# Editing an antibody Fv against a RelE/ParE family toxin

The target is a type II toxin-antitoxin system RelE/ParE family toxin from Bryobacterales.

Target sequence: MTRKVAYQGAVFAIAFAREQCGAYPGCEFFDGLAQLDKAKLMALFRIAGDHGKFFNPEKFGDLRGGLFEFKSFHIRMPFAYAKNERGLILITHGFIKKKAKTPKEEIARAWRIYEEDQAQTKLTIVGKTKR

Starting Fv, numbered sequentially along each chain (H: heavy, L: light; target residues take no prefix): VH: QVQLQESGPGLVKPSQTLSLTCTVSGYSGNTPDQWNWIRQHPGKGLEWIGYISFTGRTNYNPSLKSRVTISRDTSKNQFSLKLSSVTAADTAVYYCARQFFYLDYWGQGTLVTVSS VL: DVVMTQSPLSLPVTLGQPASISCRSSQSLLDPDVPPLLEWFQQRPGQSPRLLIYGGSTRASGVPDRFSGSGSGTDFTLKISRVEAEDVGVYYCYQTLYNPPTFGQGTKLEIK

Predicted structure:
């Protein structure tokens, strides 16, 4: 089973997490965005993938406990580092933020998707060996 | 490397449906791409027809929307264009093209002539 | 629809001399966070289009450094610093910010 990769950076691959049912909620959300919004998020994926550093709180959020988010205007895409695969960042899903704080249900959703993905041992990136 | 190849009839009669297929090779389907149809009228410039995304979402040029259907067959690495009710104005070279933010791979193009 | 207007439509150039092609968008492509969603293509005689420039100014892989793109907002330029015989063809600008995405009319570059 091959992972859906949004961007292969110098330091990290940015990929979409897979639910147990086989869905990729982050991938579906990203695909439905307007072209400008895709371009803005891809710029953030490049920063994370090429440098692994998050400097701008307007572009990157810390949701605590090892969960983070890409931010563009009202768009939010939570992500976390894979535990069992070096150099991999997993985007769990996306949502439109309507309040100043990320809703607790979106945080819980992110961790559920992450845990379901990490339980799937057959996910690989093309041309990359797990270590 | 990604390679694209258009195929289909080169001659279509007025009022019929133009039907083309783009076959994609050298690609695993692992990125959030858009698969476009673009045409070039004789002696004129390029016109975007529409795309189908890797999740099956479509977007069509409003000028053609009522006559266009773009579909895909992921099992065959193919996507297709149907343009209904054609006229002589639809005579053009038809290209398929891959977009990952920008149109980085194009097919060779296939001429479709609409004539009685 | 956003109209992309190229100038000139026909560009005869002496080998080794510079060439400059203008593209004007009827609506601004400016964004504070990303480069303009503007691409340039080269179509050599009898061939399909080839991506030269994306983001207004970034050369695509394998494109010689004699090609450069510049501009912002509504005004964009493709430059060839020293025209070679292989540069003969038609050049198009293309915007993807607004739906539908639209091409310029093309500029035919010829050797005098």
């Amino acid at each position: 089973m091959t992972r859906k990769v949004a961007y292969q950076g110098a330091v990290f691959a940015i990929a979409f997490a897979r639910e147990q049912c086989g869905a990729y909620p982050g991938c579906e959300f990203f695909d439905g965005l307007a072209q400008l919004d895709k371009a803005k998020l891809m710029a953030l994926f490049r920063i994370a993938g090429d440098h692994g550093k998050f400097f701008n709180p307007e572009k990157f959020g810390d949701l605590r406990g090892g969960l983070f988010e890409f931010k563009s205007f009202h768009i939010r895409m939570p992500f976390a580092y894979a535990k069992n695969e070096r150099g991999l960042i997993l985007i769990t899903h996306g949502f439109i933020k309507k309040k100043a704080k990320t809703p607790k249900e979106e945080i819980a959703r992110a961790w559920r998707i992450y845990e379901e993905d990490q339980a799937q041992t057959k996910l690989t990136i093309v041309g990359k060996t797990k270590r | 490397q990604v390679q694209l190849q258009e195929s289909g009839p080169g001659l279509v009669k007025p009022s019929q449906t133009l039907s083309l297929t783009c076959t994609v090779s050298g690609y695993s389907g692992n990125t959030p791409d858009q698969w476009n149809w673009i045409r070039q009228h004789p002696g004129k410039g390029l016109e975007w027809i529409g795309y189908i995304s890797f999740t099956g979402r479509t977007n069509y040029n409003p000028s053609l929307k009522s006559r266009v259907t773009i579909s895909r067959d992921t099992s065959k690495n193919q996507f297709s264009l149907k343009l209904s009710s054609v006229t002589a104005a639809d005579t053009a070279v038809y290209y398929c093209a891959r977009q990952f933010f920008y149109l980085d791979y194009w097919g060779q193009g296939t001429l479709v002539t609409v004539s009685s | 629809d956003v109209v992309m207007t190229q100038s000139p439509l026909s560009l005869p150039v002496t080998l080794g001399q510079p060439a400059s092609i203008s593209c004007r968008s009827s609506q601004s492509l400016l964004d504070p966070d990303v480069p303009p969603l503007l691409e340039w293509f080269q179509q050599r005689p009898g061939q399909s289009p080839r991506l030269l420039i994306y983001g207004g100014s970034t050369r695509a892989s394998g494109v010689p450094d004699r090609f450069s793109g510049s501009g912002s907002g509504t005004d964009f330029t493709l430059k060839i610093s020293r025209v070679e015989a292989e540069d003969v063809g038609v050049y198009y600008c293309y915007q993807t910010l607004y739906n539908p995405p639209t091409f310029g009319q093309g500029t035919k570059l010829e050797i005098k």

Every structure and binding effect described here is computed, not measured.

## H:S53R and L:V34A

Q: Do H:S53R and L:V34A hurt binding?

A: Yes, predicted binding falls sharply, and the starting Fv remains the parent sequence. In the parent, H:Ser53 hydrogen-bonds to the target's Asp31, and L:Val34 rests against Ala39 and Lys40. The variant cannot be placed reliably on the target, so crowding by arginine and lost packing with alanine are only possible explanations.

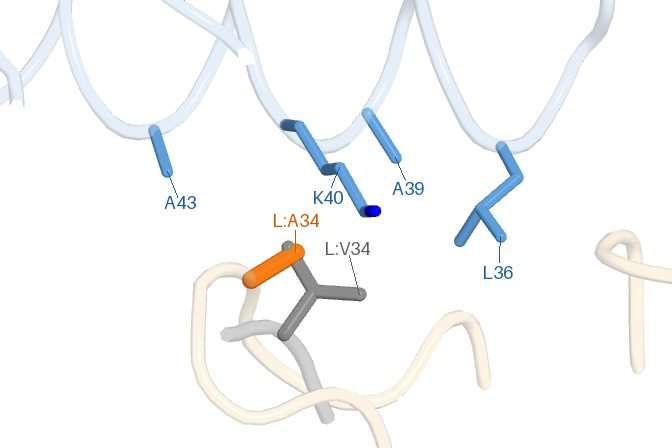
L:V34A, with the old side chain gray, the new one orange, and target Leu36, Ala39, Lys40 and Ala43 blue. Dashes in these pictures mark polar contacts in a single prediction; only those that persist from model to model count as bonds in the text.

## H:F101E and L:L97H

Q: True or false: H:F101E and L:L97H would cost the Fv some binding.

A: False; it gains predicted binding, and both edits are kept. H:Phe101 lies against Phe30, Lys38, Ala39 and Met42, whereas glutamate forms a salt bridge with Arg46. L:His97 keeps leucine's contact with Leu36. Nearby, L:Leu37 reaches Ala39 and L:Asp33 loses Lys40. The new charge pair may outweigh the lost aromatic packing, though neither edit is tested alone.

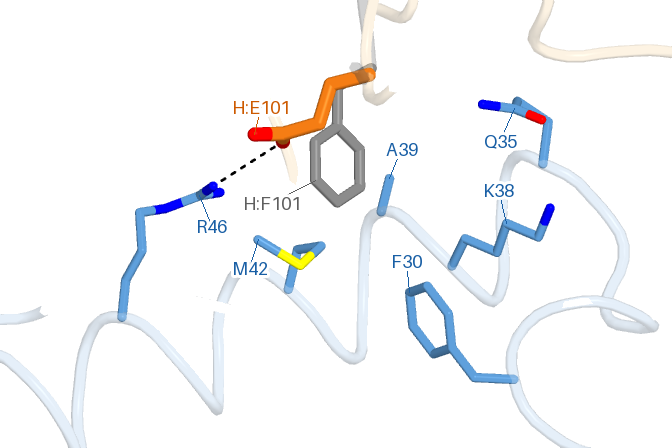
H:F101E with target Phe30, Gln35, Lys38, Ala39, Met42 and Arg46.

## H:F100M and H:Y102W

Q: Rank H:F100M with H:Y102W against the parent sequence: which binds more strongly?

A: Neither; they are predicted to be equivalent, so the parent stays. H:Phe100 packs against Met42, while methionine only grazes Ala6. Neither aromatic residue at H:102 makes lasting contact with the target.

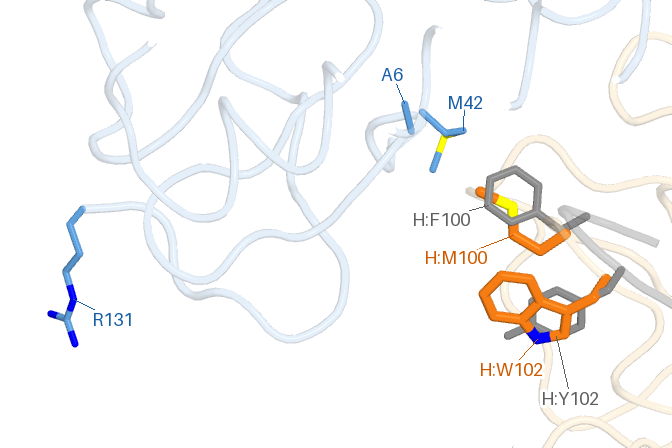
H:F100M and H:Y102W with target Ala6, Met42 and Arg131.

## H:Q34N and H:F54D

Q: Do H:Q34N and H:F54D hurt binding?

A: No, they are predicted to help, and both join the parent sequence. H:Phe54 leans on Lys4 and Cys27; aspartate instead pairs with the charge of Lys4. Shortening H:Gln34 trades its hydrogen bond to Gln35 for faint contact with Gln35 and Lys38. The H:Gly29 backbone also bonds to Lys4, and H:Ser53 and H:Thr55 add packing, suggesting that the loops settle more snugly.

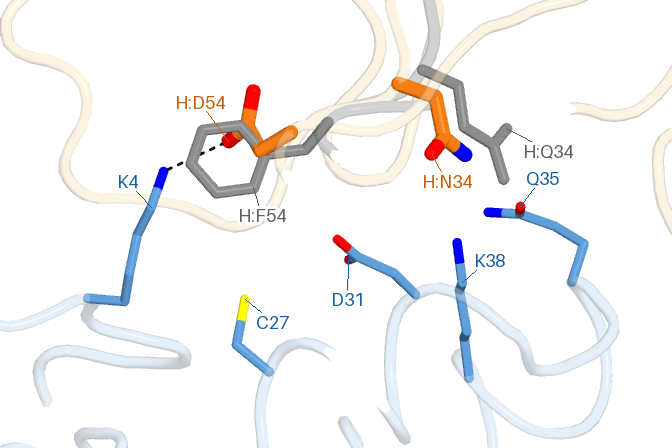
H:F54D and H:Q34N with target Lys4, Cys27, Asp31, Gln35 and Lys38.

## H:N34K and L:P32E

Q: True or false: H:N34K and L:P32E would cost some binding.

A: True, predicted binding drops, and neither edit is kept. H:Lys34 gains a hydrogen bond to Gln35 but puts its positive charge beside Lys38, and the H:Asp54 salt bridge disappears. Repulsion is a plausible cause, since L:32 has no stable target contact before or after.

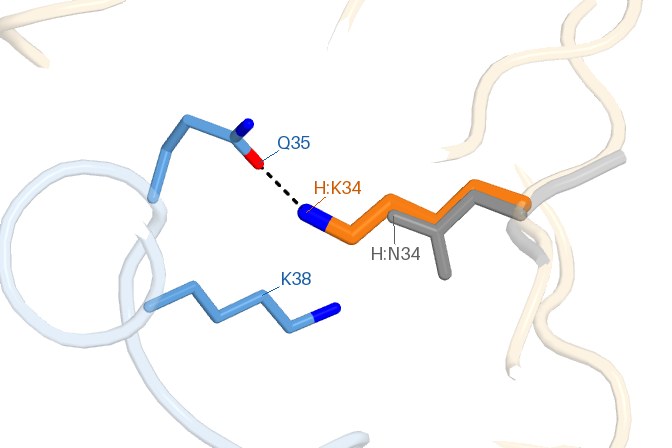
H:N34K with target Gln35 and Lys38.

## H:Y51I and L:V34I

Q: Which binds more strongly, the parent sequence or the variant with H:Y51I and L:V34I?

A: The parent is predicted to, and it stays. H:Ile51 loses tyrosine's light touch on Lys38, while L:Ile34 covers Ala39 and Lys40 as valine does. The H:Asp54 salt bridge goes, but polar contacts form elsewhere with Gln35, Lys38 and Lys40, so the contacts do not clearly explain the decline.

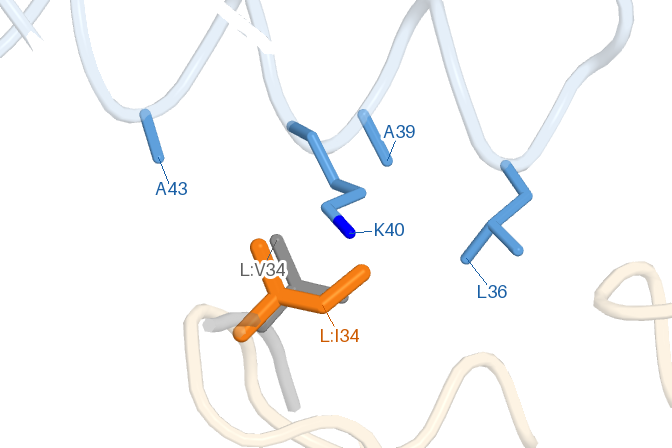
L:V34I with target Leu36, Ala39, Lys40 and Ala43.

## H:N34G and H:F100L

Q: Do H:N34G and H:F100L hurt binding?

A: Yes, modelled binding weakens, and both are dropped. Glycine removes the side chain near Gln35 and Lys38, and H:Leu100 leaves Met42 and merely brushes Gln35. The H:Asp54 salt bridge and the H:Thr55 backbone bond to Asp31 also vanish, perhaps because glycine loosens the neighbouring loops.

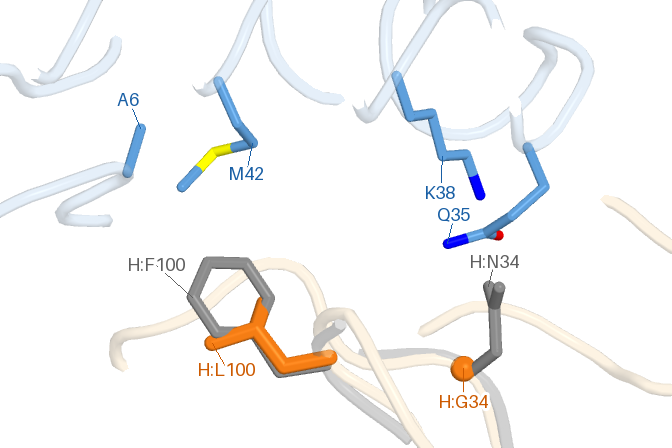
H:F100L and H:N34G with target Ala6, Gln35, Lys38 and Met42.

## H:P32A and H:S53T

Q: True or false: H:P32A and H:S53T would cost some binding.

A: False; predicted binding is retained without improving, so the parent sequence stands. Alanine still meets Phe30, and threonine's hydroxyl preserves the bond to Asp31. New hydrogen bonds to Gln35 and Lys38 may offset lost contacts with Lys4 and Met42.

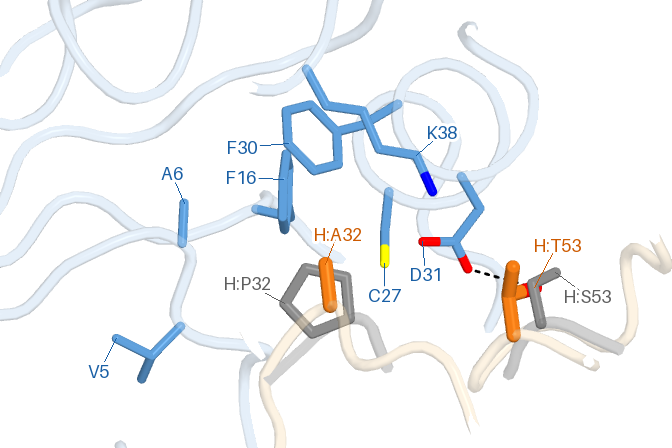
H:P32A and H:S53T with target Val5, Ala6, Phe16, Cys27, Phe30, Asp31 and Lys38.

## H:D54L and H:T55I

Q: Rank H:D54L with H:T55I against the parent sequence: which binds more strongly?

A: The parent has the stronger computed binding and is retained. Leucine cannot form aspartate's salt bridge with Lys4. H:Ile55 still touches Glu28 and Asp31 but loses threonine's hydrogen bonds to Asp31, and H:Arg57 releases the Glu28 backbone. This charged patch seems to prefer polar partners.

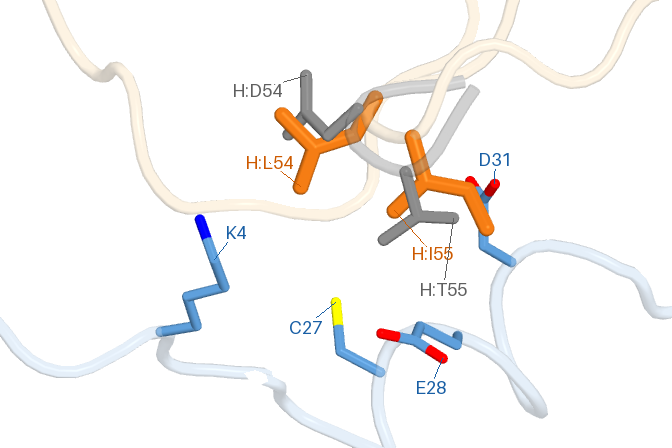
H:T55I and H:D54L with target Lys4, Cys27, Glu28 and Asp31.

## H:G26D and L:D33E

Q: Do H:G26D and L:D33E hurt binding?

A: No, predicted binding is essentially unchanged, and neither is adopted. H:26 makes no persistent contact as glycine or aspartate. L:Glu33 keeps the salt bridge to Lys59, whose flexible side chain apparently accommodates either acid.

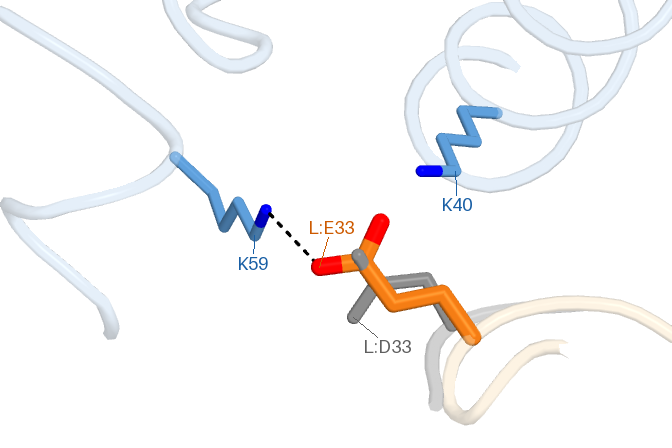
L:D33E with target Lys40 and Lys59.

## H:T55W and L:V34W

Q: True or false: H:T55W and L:V34W would cost some binding.

A: True, the predicted loss is large, and the parent sequence stays. H:Thr55 fits against Cys27, Glu28 and Asp31, and L:Val34 against Ala39 and Lys40, but neither tryptophan holds a contact. The Fv shifts, losing the H:Asn30 backbone bond to Val5 and H:Pro32's packing against Phe30. One or both rings are probably too bulky.

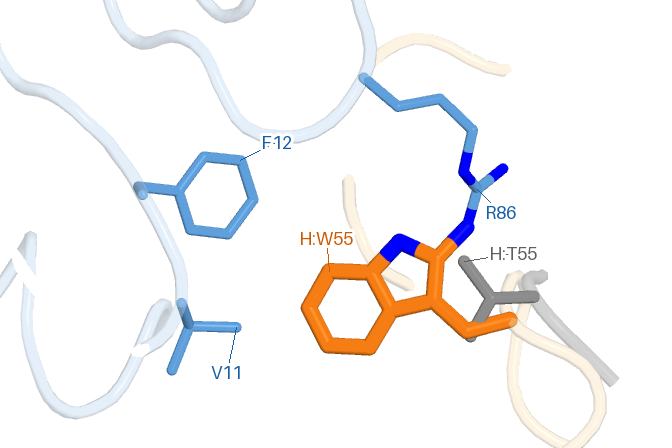
H:T55W, with the old binder laid onto the new pose, and target Val11, Phe12 and Arg86.

## H:E101I and L:T96P

Q: Which binds more strongly, the parent sequence or the variant with H:E101I and L:T96P?

A: The parent, by a wide predicted margin, so both edits are discarded. H:Ile101 gives up Met42 and the Arg46 salt bridge for packing against Lys38 and a backbone bond to Gln35. H:Asp54 also loses Lys4. Lost charge pairing likely matters, although L:Pro96, which touches Gln35 as threonine does, could also strain its loop.

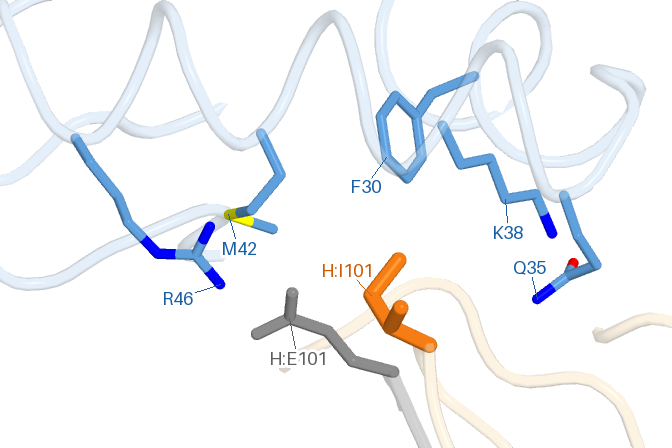
H:E101I with target Phe30, Gln35, Lys38, Met42 and Arg46.

## L:T96K and L:H97F

Q: Do L:T96K and L:H97F hurt binding?

A: No, computed binding is about the same, and the parent sequence carries on. L:96 still lies against Gln35 and L:97 against Leu36, suggesting that both tolerate varied chemistry. H:Asn30 gains hydrogen bonds near the target's N-terminus, while H:Gly29 loses Lys4 and L:Leu37 loses Gln35.

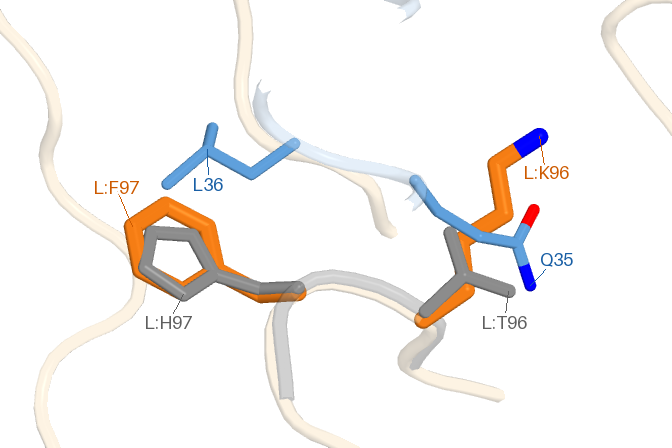
L:T96K and L:H97F with target Gln35 and Leu36.

## H:T55S and L:P101E

Q: True or false: H:T55S and L:P101E would cost some binding.

A: False; predicted binding improves, and both are kept. Serine gives up Cys27 but preserves the hydrogen bonds to Asp31. L:Glu101 bonds to Gln35, where proline has no stable contact. H:Gln99 now bonds to Gln35 too, and H:Asn34 to Lys38. This richer polar network may explain the pair's gain.

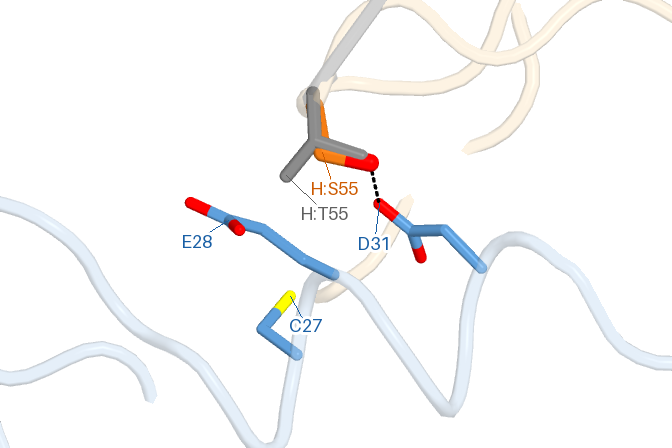
H:T55S with target Cys27, Glu28 and Asp31.

## H:Y51E and L:D31P

Q: Rank H:Y51E with L:D31P against the parent sequence: which binds more strongly?

A: The parent is predicted to bind far more strongly, and it stays. L:Pro31 keeps aspartate's contact with Leu36 but cannot pair with Lys40. H:51 only skims the target either way, and L:Glu101 loses its bond to Gln35. The missing salt bridge is a likely contributor, though H:Y51E may share the blame.

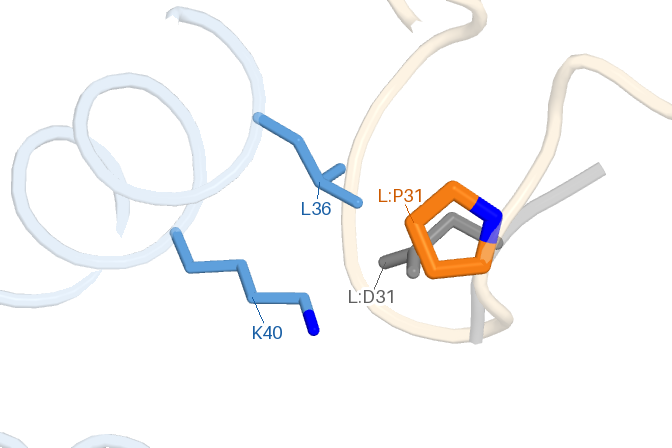
L:D31P with target Leu36 and Lys40.

## The resulting design

The best design carries H:Q34N, H:F54D, H:T55S, H:F101E, L:L97H and L:P101E, and is predicted to bind far better than the starting Fv.

Final sequence: VH: QVQLQESGPGLVKPSQTLSLTCTVSGYSGNTPDNWNWIRQHPGKGLEWIGYISDSGRTNYNPSLKSRVTISRDTSKNQFSLKLSSVTAADTAVYYCARQFEYLDYWGQGTLVTVSS VL: DVVMTQSPLSLPVTLGQPASISCRSSQSLLDPDVPPLLEWFQQRPGQSPRLLIYGGSTRASGVPDRFSGSGSGTDFTLKISRVEAEDVGVYYCYQTHYNPETFGQGTKLEIK

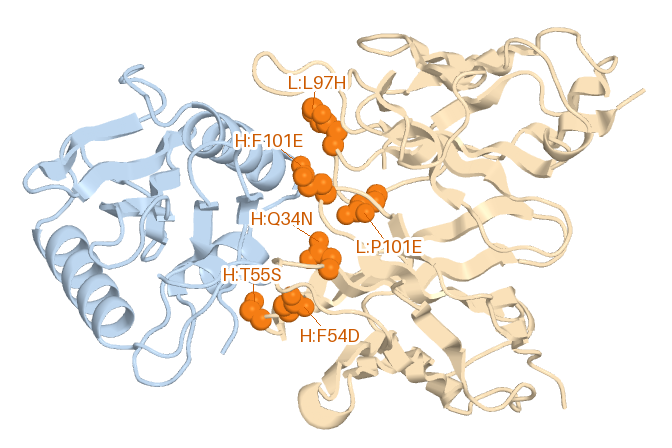
The final complex, with the target pale blue, the binder pale orange and side chains that differ from the start as orange spheres.

## What this target wants from a binder

The predictions favor acidic side chains facing the target's basic ones: H:Glu101 at Arg46, L:Asp31 at Lys40, and either acid at L:33 for Lys59. H:Asp54 arrives in an improved variant, but its bridge to Lys4 comes and goes and is not a firm feature of the final interface.

They also favor small hydroxyl side chains at H:53 and H:55 for the target's Asp31, with H:Arg57 alongside. Gln35 and Lys38 take hydrogen-bonding partners, here H:Gln99, L:Glu101 and H:Asn34. Around these, H:Asn30 pairs backbones with Val5, H:Pro32 meets Phe16 and Phe30, H:Phe100 meets Met42, and L:Val34 and L:Leu37 cover Ala39. L:97 accepts histidine or phenylalanine against Leu36.

The predictions disfavor positive charge beside Lys38, hydrophobic replacements at H:54 and H:55, and losing the acids at H:101 or L:31. Every variant that replaces L:Val34 or H:Tyr51, or puts a large side chain at H:53 or H:55, also fares worse. Because all edits come in pairs, these preferences for single positions remain inferences.